Substitutions in a minibinder against a YlbF family regulator

The target is a YlbF family regulator from a Syntrophomonadaceae bacterium.

Target sequence: MLAYDTAHRLARELTETEEYQALVTARNKVYESEANKTMLEDFQKKQTELNKAHLAGEQVPPEKVEQLQKLMEVMMMNPVIRDYRIAELKIVRLMGDIEKILWDAVRPGLIFTEGMD

Starting binder: DRRRRRRFKRILLEILDYLADKIERLKRIIKNGSPEERKIAIKAGAYLINNAYYAEFLLRGLQ

Co-folded model of the target and the binder:
């Protein structure tokens, strides 16, 4: 299908953007330190599981929330980790912009559009 | 430097607006969707909430 071929081309072009190259560069700097790599990965895993539990309506111990928030604050004082997170945020926005372009093209043909984008 | 800080602050606010809107849409799916839709929305929402925390932290450091 032509649209799928174009989507694969878009995916390749995304890896060529300045935003993606900056993300990879920042990631590599995090990975240069095993301590930074492990700390960021462990934090990210724990925070994601806590966020999932919260969204599922489960009770989350307030002390665990506070513990992870304090750890996040400490990690963001590390400029290598902070730079990676900034690059990640810019990629998340770029992906959101692309999603909007795609949905804006299709939305006029849909009957129910609430909550689609 | 002042200009760079203002531009960065504007970028963070735009990112937060996008994240907040997306998270609210995912919360509606979590509340109203099928079990499979709910599972997918929880996974996506958890990731975006984490990014919202980072954006808010960075924004507070600029004020």
């Amino acid at each position: 299908m032509l649209a799928y071929d174009t989507a694969h081309r878009l995916a390749r072009e995304l890896t060529e953007t300045e935003e993606y190259q900056a993300l990879v560069t920042a990631r590599n700097k995090v990975y240069e330190s095993e301590a930074n790599k492990t700390m960021l990965e462990d934090f990210q895993k724990k925070q994601t599981e806590l966020n999932k539990a919260h969204l599922a309506g489960e009770q989350v111990p307030p002390e665990k929330v506070e513990q992870l928030q304090k750890l996040m604050e400490v990690m963001m004082m590390n400029p290598v980790i902070r730079d990676y997170r900034i690059a990640e945020l810019k990629i998340v926005r770029l992906m959101g912009d692309i999603e909007k372009i795609l949905w804006d093209a299709v939305r006029p043909g849909l009957i129910f559009t609430e909550g689609m984008d | 430097d002042r200009r760079r800080r203002r531009r960065f602050k504007r970028i963070l606010l735009e990112i937060l607006d996008y994240l907040a809107d997306k998270i609210e849409r995912l919360k509606r799916i979590i509340k109203n969707g099928s079990p499979e839709e709910r599972k997918i929305a929880i996974k996506a929402g958890a990731y975006l909430i984490n990014n919202a925390y980072y954006a808010e932290f960075l924004l507070r450091g600029l004020q």

Every structure here is computed, so take each effect on binding as a prediction rather than a measurement.

1. As a result of Arg25Ile and Ala46Ile, much of the predicted affinity is lost. In the template, our starting binder, Arg25 on the first helix forms a salt bridge with target Asp117. Ala46, on the second helix, sits against target Asn51 and Lys52, its backbone hydrogen-bonded to Asn51. The mutant has no reliable docking arrangement. A branched isoleucine may crowd the alanine's site, but we cannot separate that from losing the arginine.

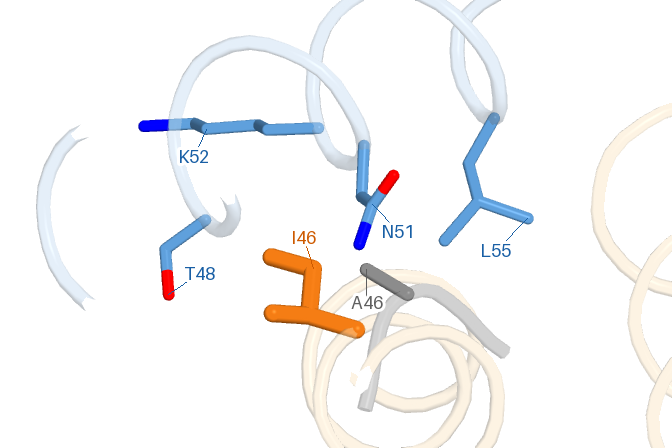
Ala46Ile beside target Thr48, Asn51, Lys52 and Leu55, with the old side chain gray, the new one orange and target residues blue. Dashes in these pictures mark polar contacts in a single prediction; the text counts only contacts that most of the models share.

2. The Gly45Met mutant's affinity is estimated to be far lower than the template's. Gly45, on the binder's second helix, only grazes target Leu55, and with methionine there the complex cannot be placed with confidence. Glycine has no side chain, so perhaps it permits a close approach that methionine obstructs.

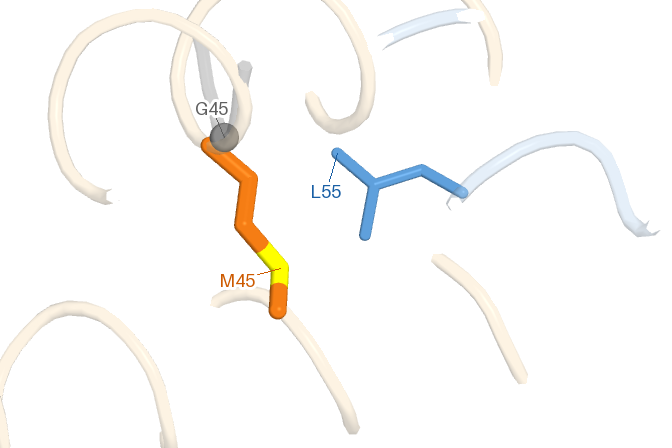
Gly45Met with target Leu55.

3. Leu12Ala is a large predicted loss for binding. Leu12, on the binder's first helix, makes only glancing contact with target Leu89, yet the mutant has no dependable bound position. So small a contact hardly explains this; the leucine may help hold the binder's own helices together. We keep the starting design.

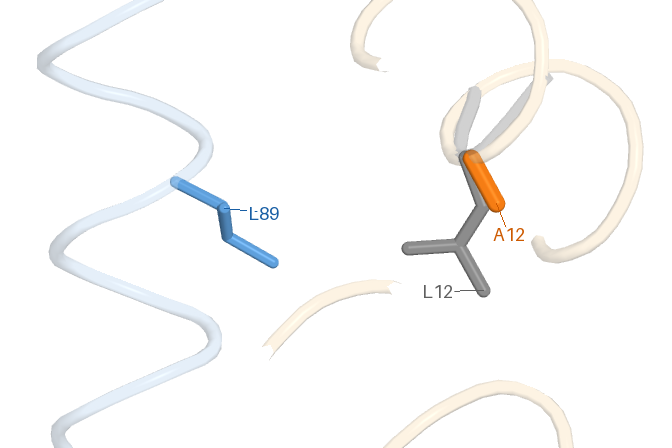
Leu12Ala, overlaid on the earlier design's pose, with target Leu89.

4. With Arg25Val, the binder is expected to bind about as before. Valine gives up the salt bridge to target Asp117 and rests against Gly115 in the same loop. Elsewhere, binder Tyr54 loses its hydrogen bond to target Arg85, and binder Leu58 its contact with target Met76. The salt bridge looks dispensable, which casts suspicion on Ala46Ile in the first mutant, although that substitution is not tested alone. The template keeps Arg25.

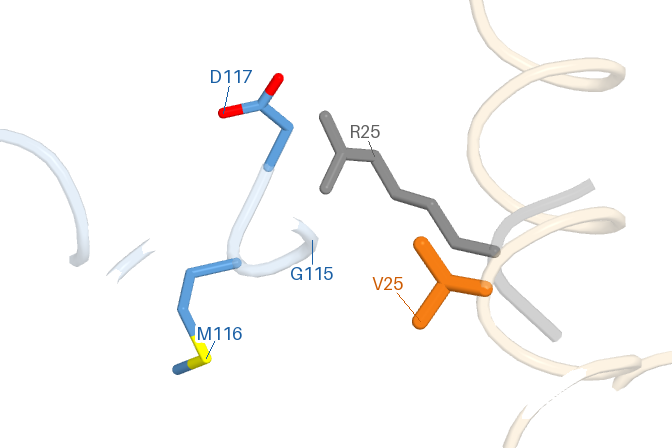
Arg25Val with target Gly115, Met116 and Asp117.

5. In the Tyr47Met mutant, the modelled strength of the interaction is preserved. Tyr47, on the binder's second helix, hydrogen-bonds to target Glu88 and lies against Glu88 and Val92; methionine finds no lasting partner. New contacts may compensate: binder Ile11 meets target Arg93, Tyr18 meets target Val92, and Tyr54 hydrogen-bonds to target Gln44. We leave the template alone.

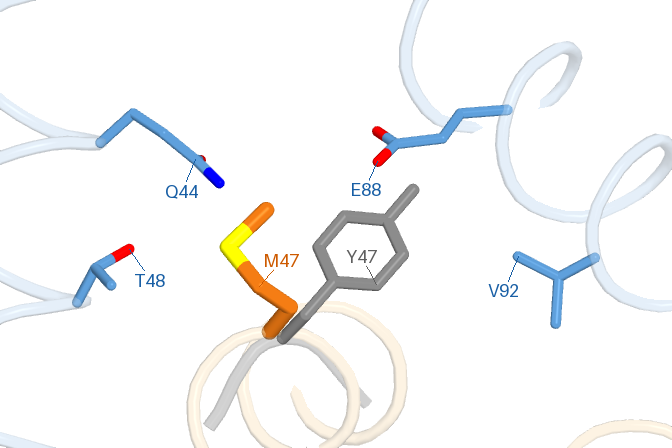
Tyr47Met with target Gln44, Thr48, Glu88 and Val92.

6. As a result of Asn50Asp, predicted affinity rises sharply. Asn50, midway along the binder's second helix, only brushes target Phe43, Gln44, Gln47, Asn51 and Arg85. Aspartate is nearly the same size but negatively charged. It forms a salt bridge with target Arg85, hydrogen-bonds to Gln44 and rests on Gln47, while binder Tyr54 releases its hydrogen bond to Arg85. In this background, the charge plausibly turns loose proximity into a defined polar contact. This mutant becomes the template.

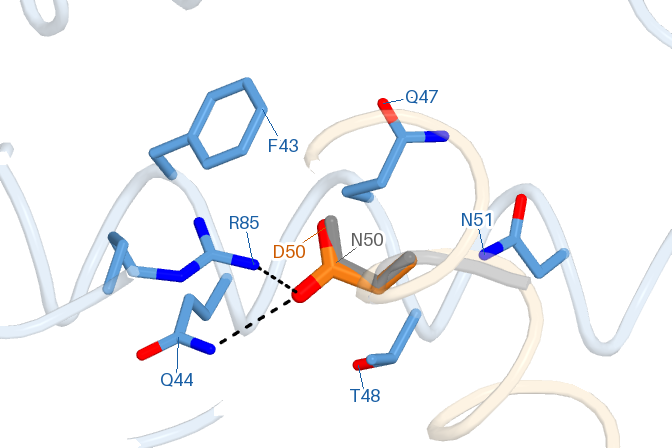
Asn50Asp with target Phe43, Gln44, Gln47, Thr48, Asn51 and Arg85.

7. The Tyr53Gln mutant's affinity is estimated to be close to the template's. On the binder's second helix, a ring lying against target Gln47 gives way to an amide that hydrogen-bonds to it. The two ways of meeting this polar side chain seem interchangeable, and Tyr53 stays.

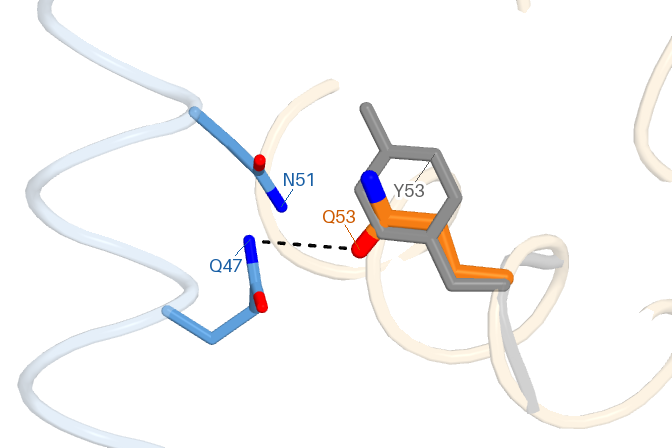
Tyr53Gln with target Gln47 and Asn51.

8. Tyr54Thr with Gly61Glu is a predicted gain for binding. Both lie toward the end of the binder's second helix. Tyr54 touches target Met72, Met76, Arg85 and Leu89 and hydrogen-bonds to the backbone of Arg82. The smaller threonine leaves the methionines, keeps Leu89 and hydrogen-bonds to Arg85. Where Gly61 has no persistent contact, glutamate forms a salt bridge with target Arg82. Both new side chains suit an arginine-bearing surface, but we cannot credit either alone. Both enter the template.

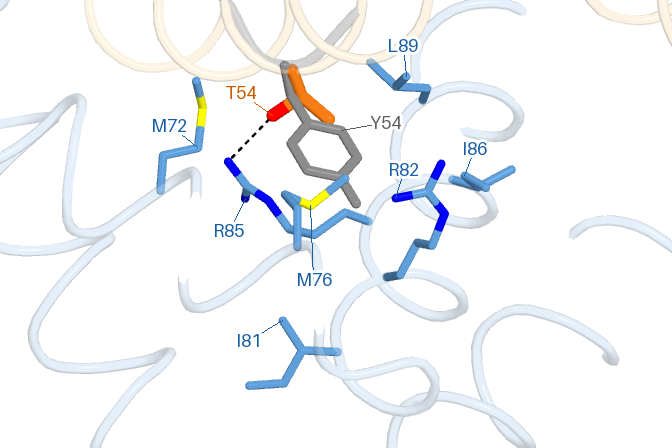
Tyr54Thr with target Met72, Met76, Arg82, Arg85 and Leu89.

9. With Ile11Phe, the binder is expected to bind more readily. Ile11, on its first helix, has no consistent hold on the target, whereas phenylalanine reaches target Leu89, Lys90 and Arg93. Lysine and arginine have hydrocarbon stems beneath their charged tips, and together with the leucine these probably give the ring a nonpolar surface to cover. We carry Phe11 forward.

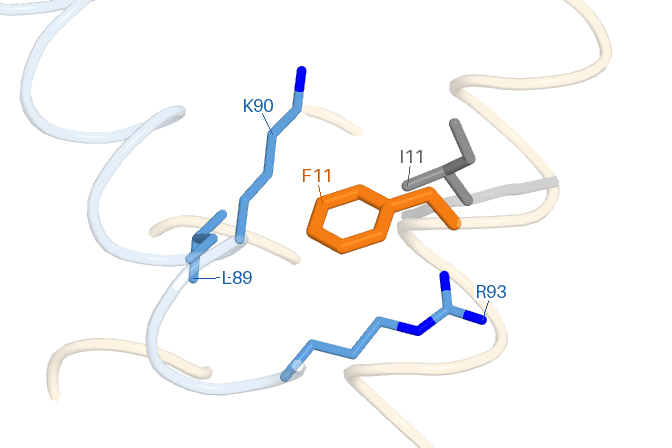
Ile11Phe with target Leu89, Lys90 and Arg93.

10. In the mutant carrying Ile15Thr and Ile49Val, computed binding strength holds steady. At position 15 on the first helix, threonine keeps target Leu89 and Arg93, loses Val92 and adds a hydrogen bond to Arg93. At position 49 on the second, valine keeps target Asn51 but falls short of Leu55. Binder Ala46 also leaves target Thr48. The hydrogen bond may offset the reduced packing. Neither substitution is kept.

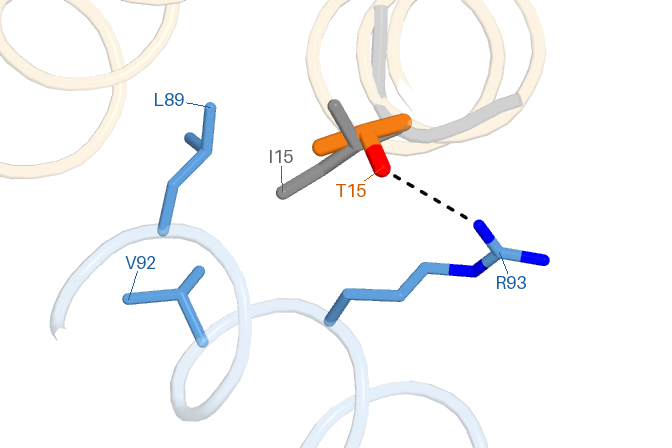
Ile15Thr with target Leu89, Val92 and Arg93.

11. As a result of Arg38Ser, predicted affinity is neither gained nor lost. Arg38, early in the binder's second helix, hydrogen-bonds to the backbone of target Ala56; the short serine makes no regular contact. That bond apparently adds little, and the template is unchanged.

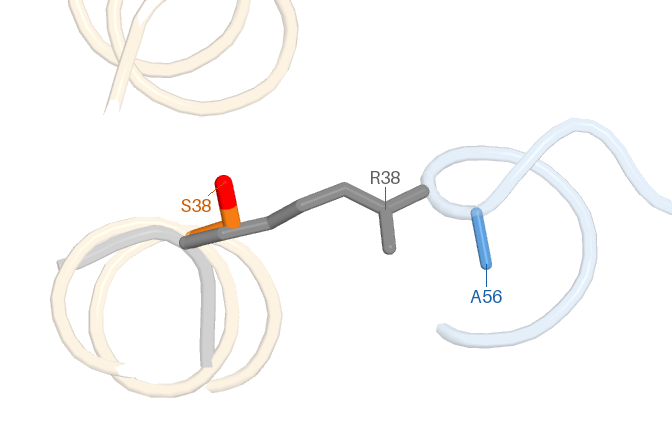
Arg38Ser with target Ala56.

12. The Asp50Asn mutant's affinity is estimated to be near the template's. Asparagine still rests on target Gln47, and it replaces the salt bridge to Arg85 with a hydrogen bond. Binder Thr54 now packs against target Arg85, while binder Ala46 leaves target Thr48. Notice that we have reversed the large gain of mutant 6 with no evident penalty. With Phe11, Thr54 and Glu61 present, the interface may depend less on this charge. We retain Asp50.

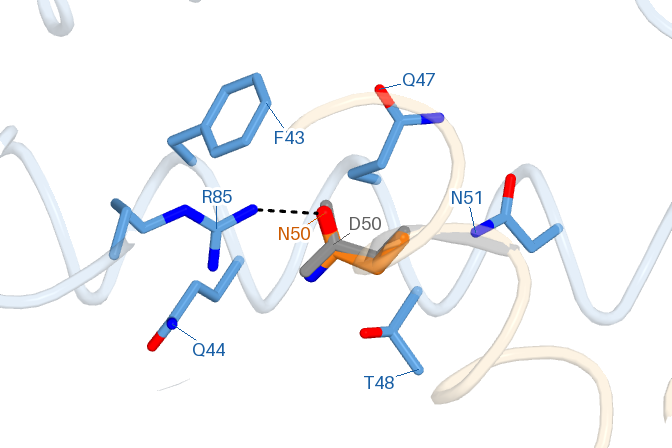
Asp50Asn with target Phe43, Gln44, Gln47, Thr48, Asn51 and Arg85.

13. Ile49Met with Asp50Asn is predicted to be binding-neutral. Methionine covers target Asn51 and Leu55 as isoleucine does. Asparagine loses the salt bridge but keeps target Gln47, hydrogen-bonds to target Thr48 and Asn51, and makes a backbone hydrogen bond with Arg85. Binder Tyr53 gains target Met72, Thr54 packs against target Arg85, and Ala46 loses target Thr48. Again, neutral polar contacts seem sufficient in this background. The template stands.

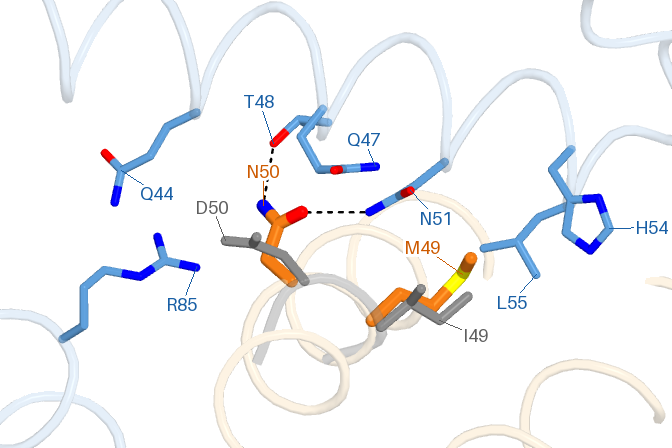
Ile49Met and Asp50Asn with target Gln47, Thr48, Asn51, Leu55 and Arg85.

14. With Tyr47Lys and Tyr53Gln, the binder is expected to bind much as before. Lysine trades the tyrosine's hydrogen bond and packing for a salt bridge with target Glu88, but also comes near the positive target Arg85, so attraction and repulsion may cancel. Gln53 again hydrogen-bonds to target Gln47. Binder Asn51 gains a hydrogen bond to target Glu88, and binder Ala46 leaves target Thr48. We keep both tyrosines.

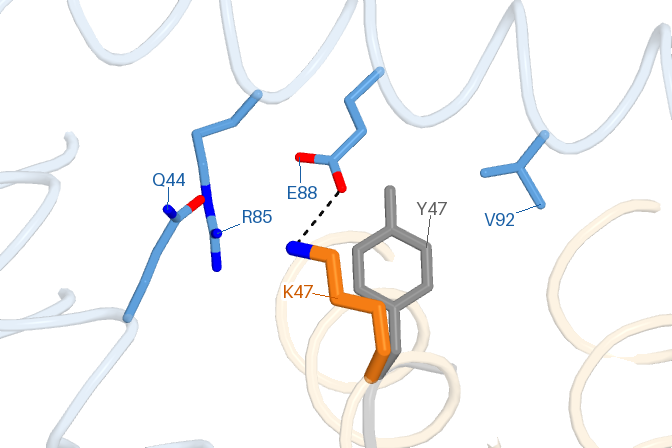
Tyr47Lys with target Gln44, Arg85, Glu88 and Val92.

15. In the mutant carrying Tyr18His and Thr54Ile, predicted affinity is preserved. On the first helix, histidine loses the tyrosine's contact with target Gly96. Isoleucine cannot make threonine's hydrogen bond to target Arg85, but it packs against Met72, Met76, Arg85 and Leu89, and binder Asp50 regains its hydrogen bond to target Gln44. Position 54 may accept either chemistry, though the two substitutions could mask each other. Neither is adopted.

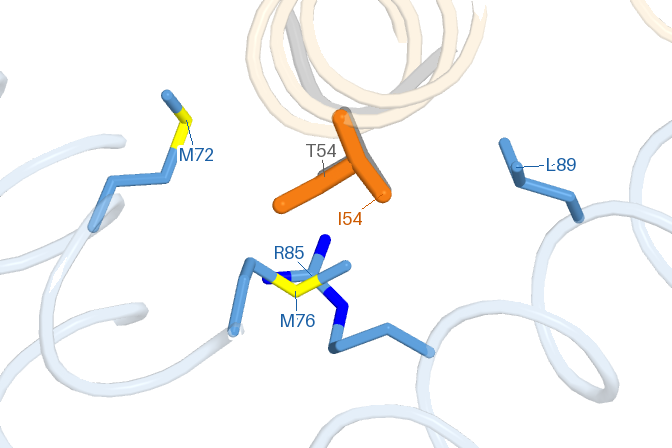
Thr54Ile with target Met72, Met76, Arg85 and Leu89.

16. As a result of Leu19Met, computed affinity hardly moves. Leu19, on the binder's first helix, skims target Val92, and the longer methionine settles against it. Binder Tyr18 gains a hydrogen bond to target Glu99 and Arg25 one to the backbone of target Gly115, while Ala46 loses target Thr48. Added contacts need not mean better predicted binding, and Leu19 stays.

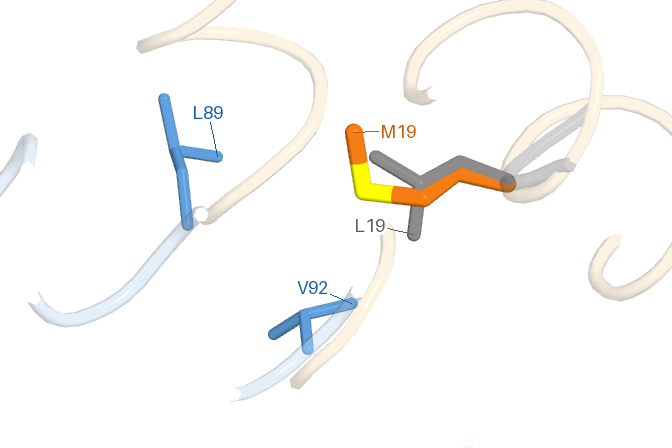
Leu19Met with target Leu89 and Val92.

The best design is therefore mutant 9, carrying Ile11Phe, Asn50Asp, Tyr54Thr and Gly61Glu. It is predicted to bind far better than the starting design, with a confidently modelled interface.

Final binder: DRRRRRRFKRFLLEILDYLADKIERLKRIIKNGSPEERKIAIKAGAYLIDNAYTAEFLLRELQ

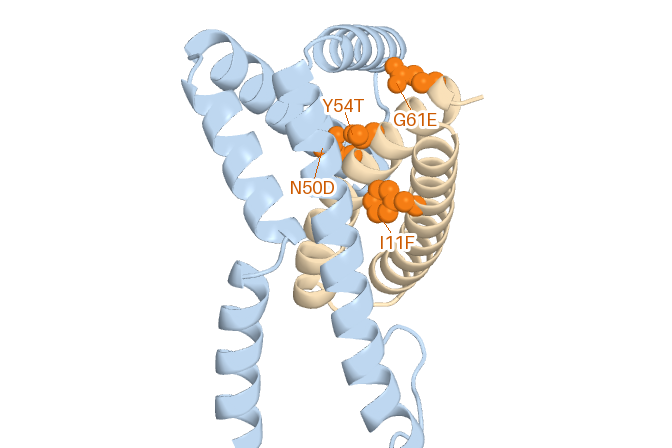
The whole final complex, with the target pale blue, the binder pale orange and side chains that differ from the start as orange spheres.

So what does this target want? The predictions favor nonpolar coverage around its Leu89 and Arg93, supplied by an aromatic ring at binder position 11 alongside Ile15. They favor an acidic or hydrogen-bonding side chain at binder position 50, facing target Arg85, with aspartate's advantage showing only in the earlier background. They also favor Thr54 and Glu61 as a pair, facing target Arg85 and Arg82. Around these, binder Ile42 and Ile49 cover target Leu55, and binder Phe57 and Leu58 cover target Met76, though of those only position 49 is varied.

Binder positions 19, 25, 38, 47 and 53 tolerate certain replacements without predicted benefit. What the predictions argue against is trimming binder Leu12 to alanine, putting a long side chain at Gly45 and, less certainly, enlarging Ala46.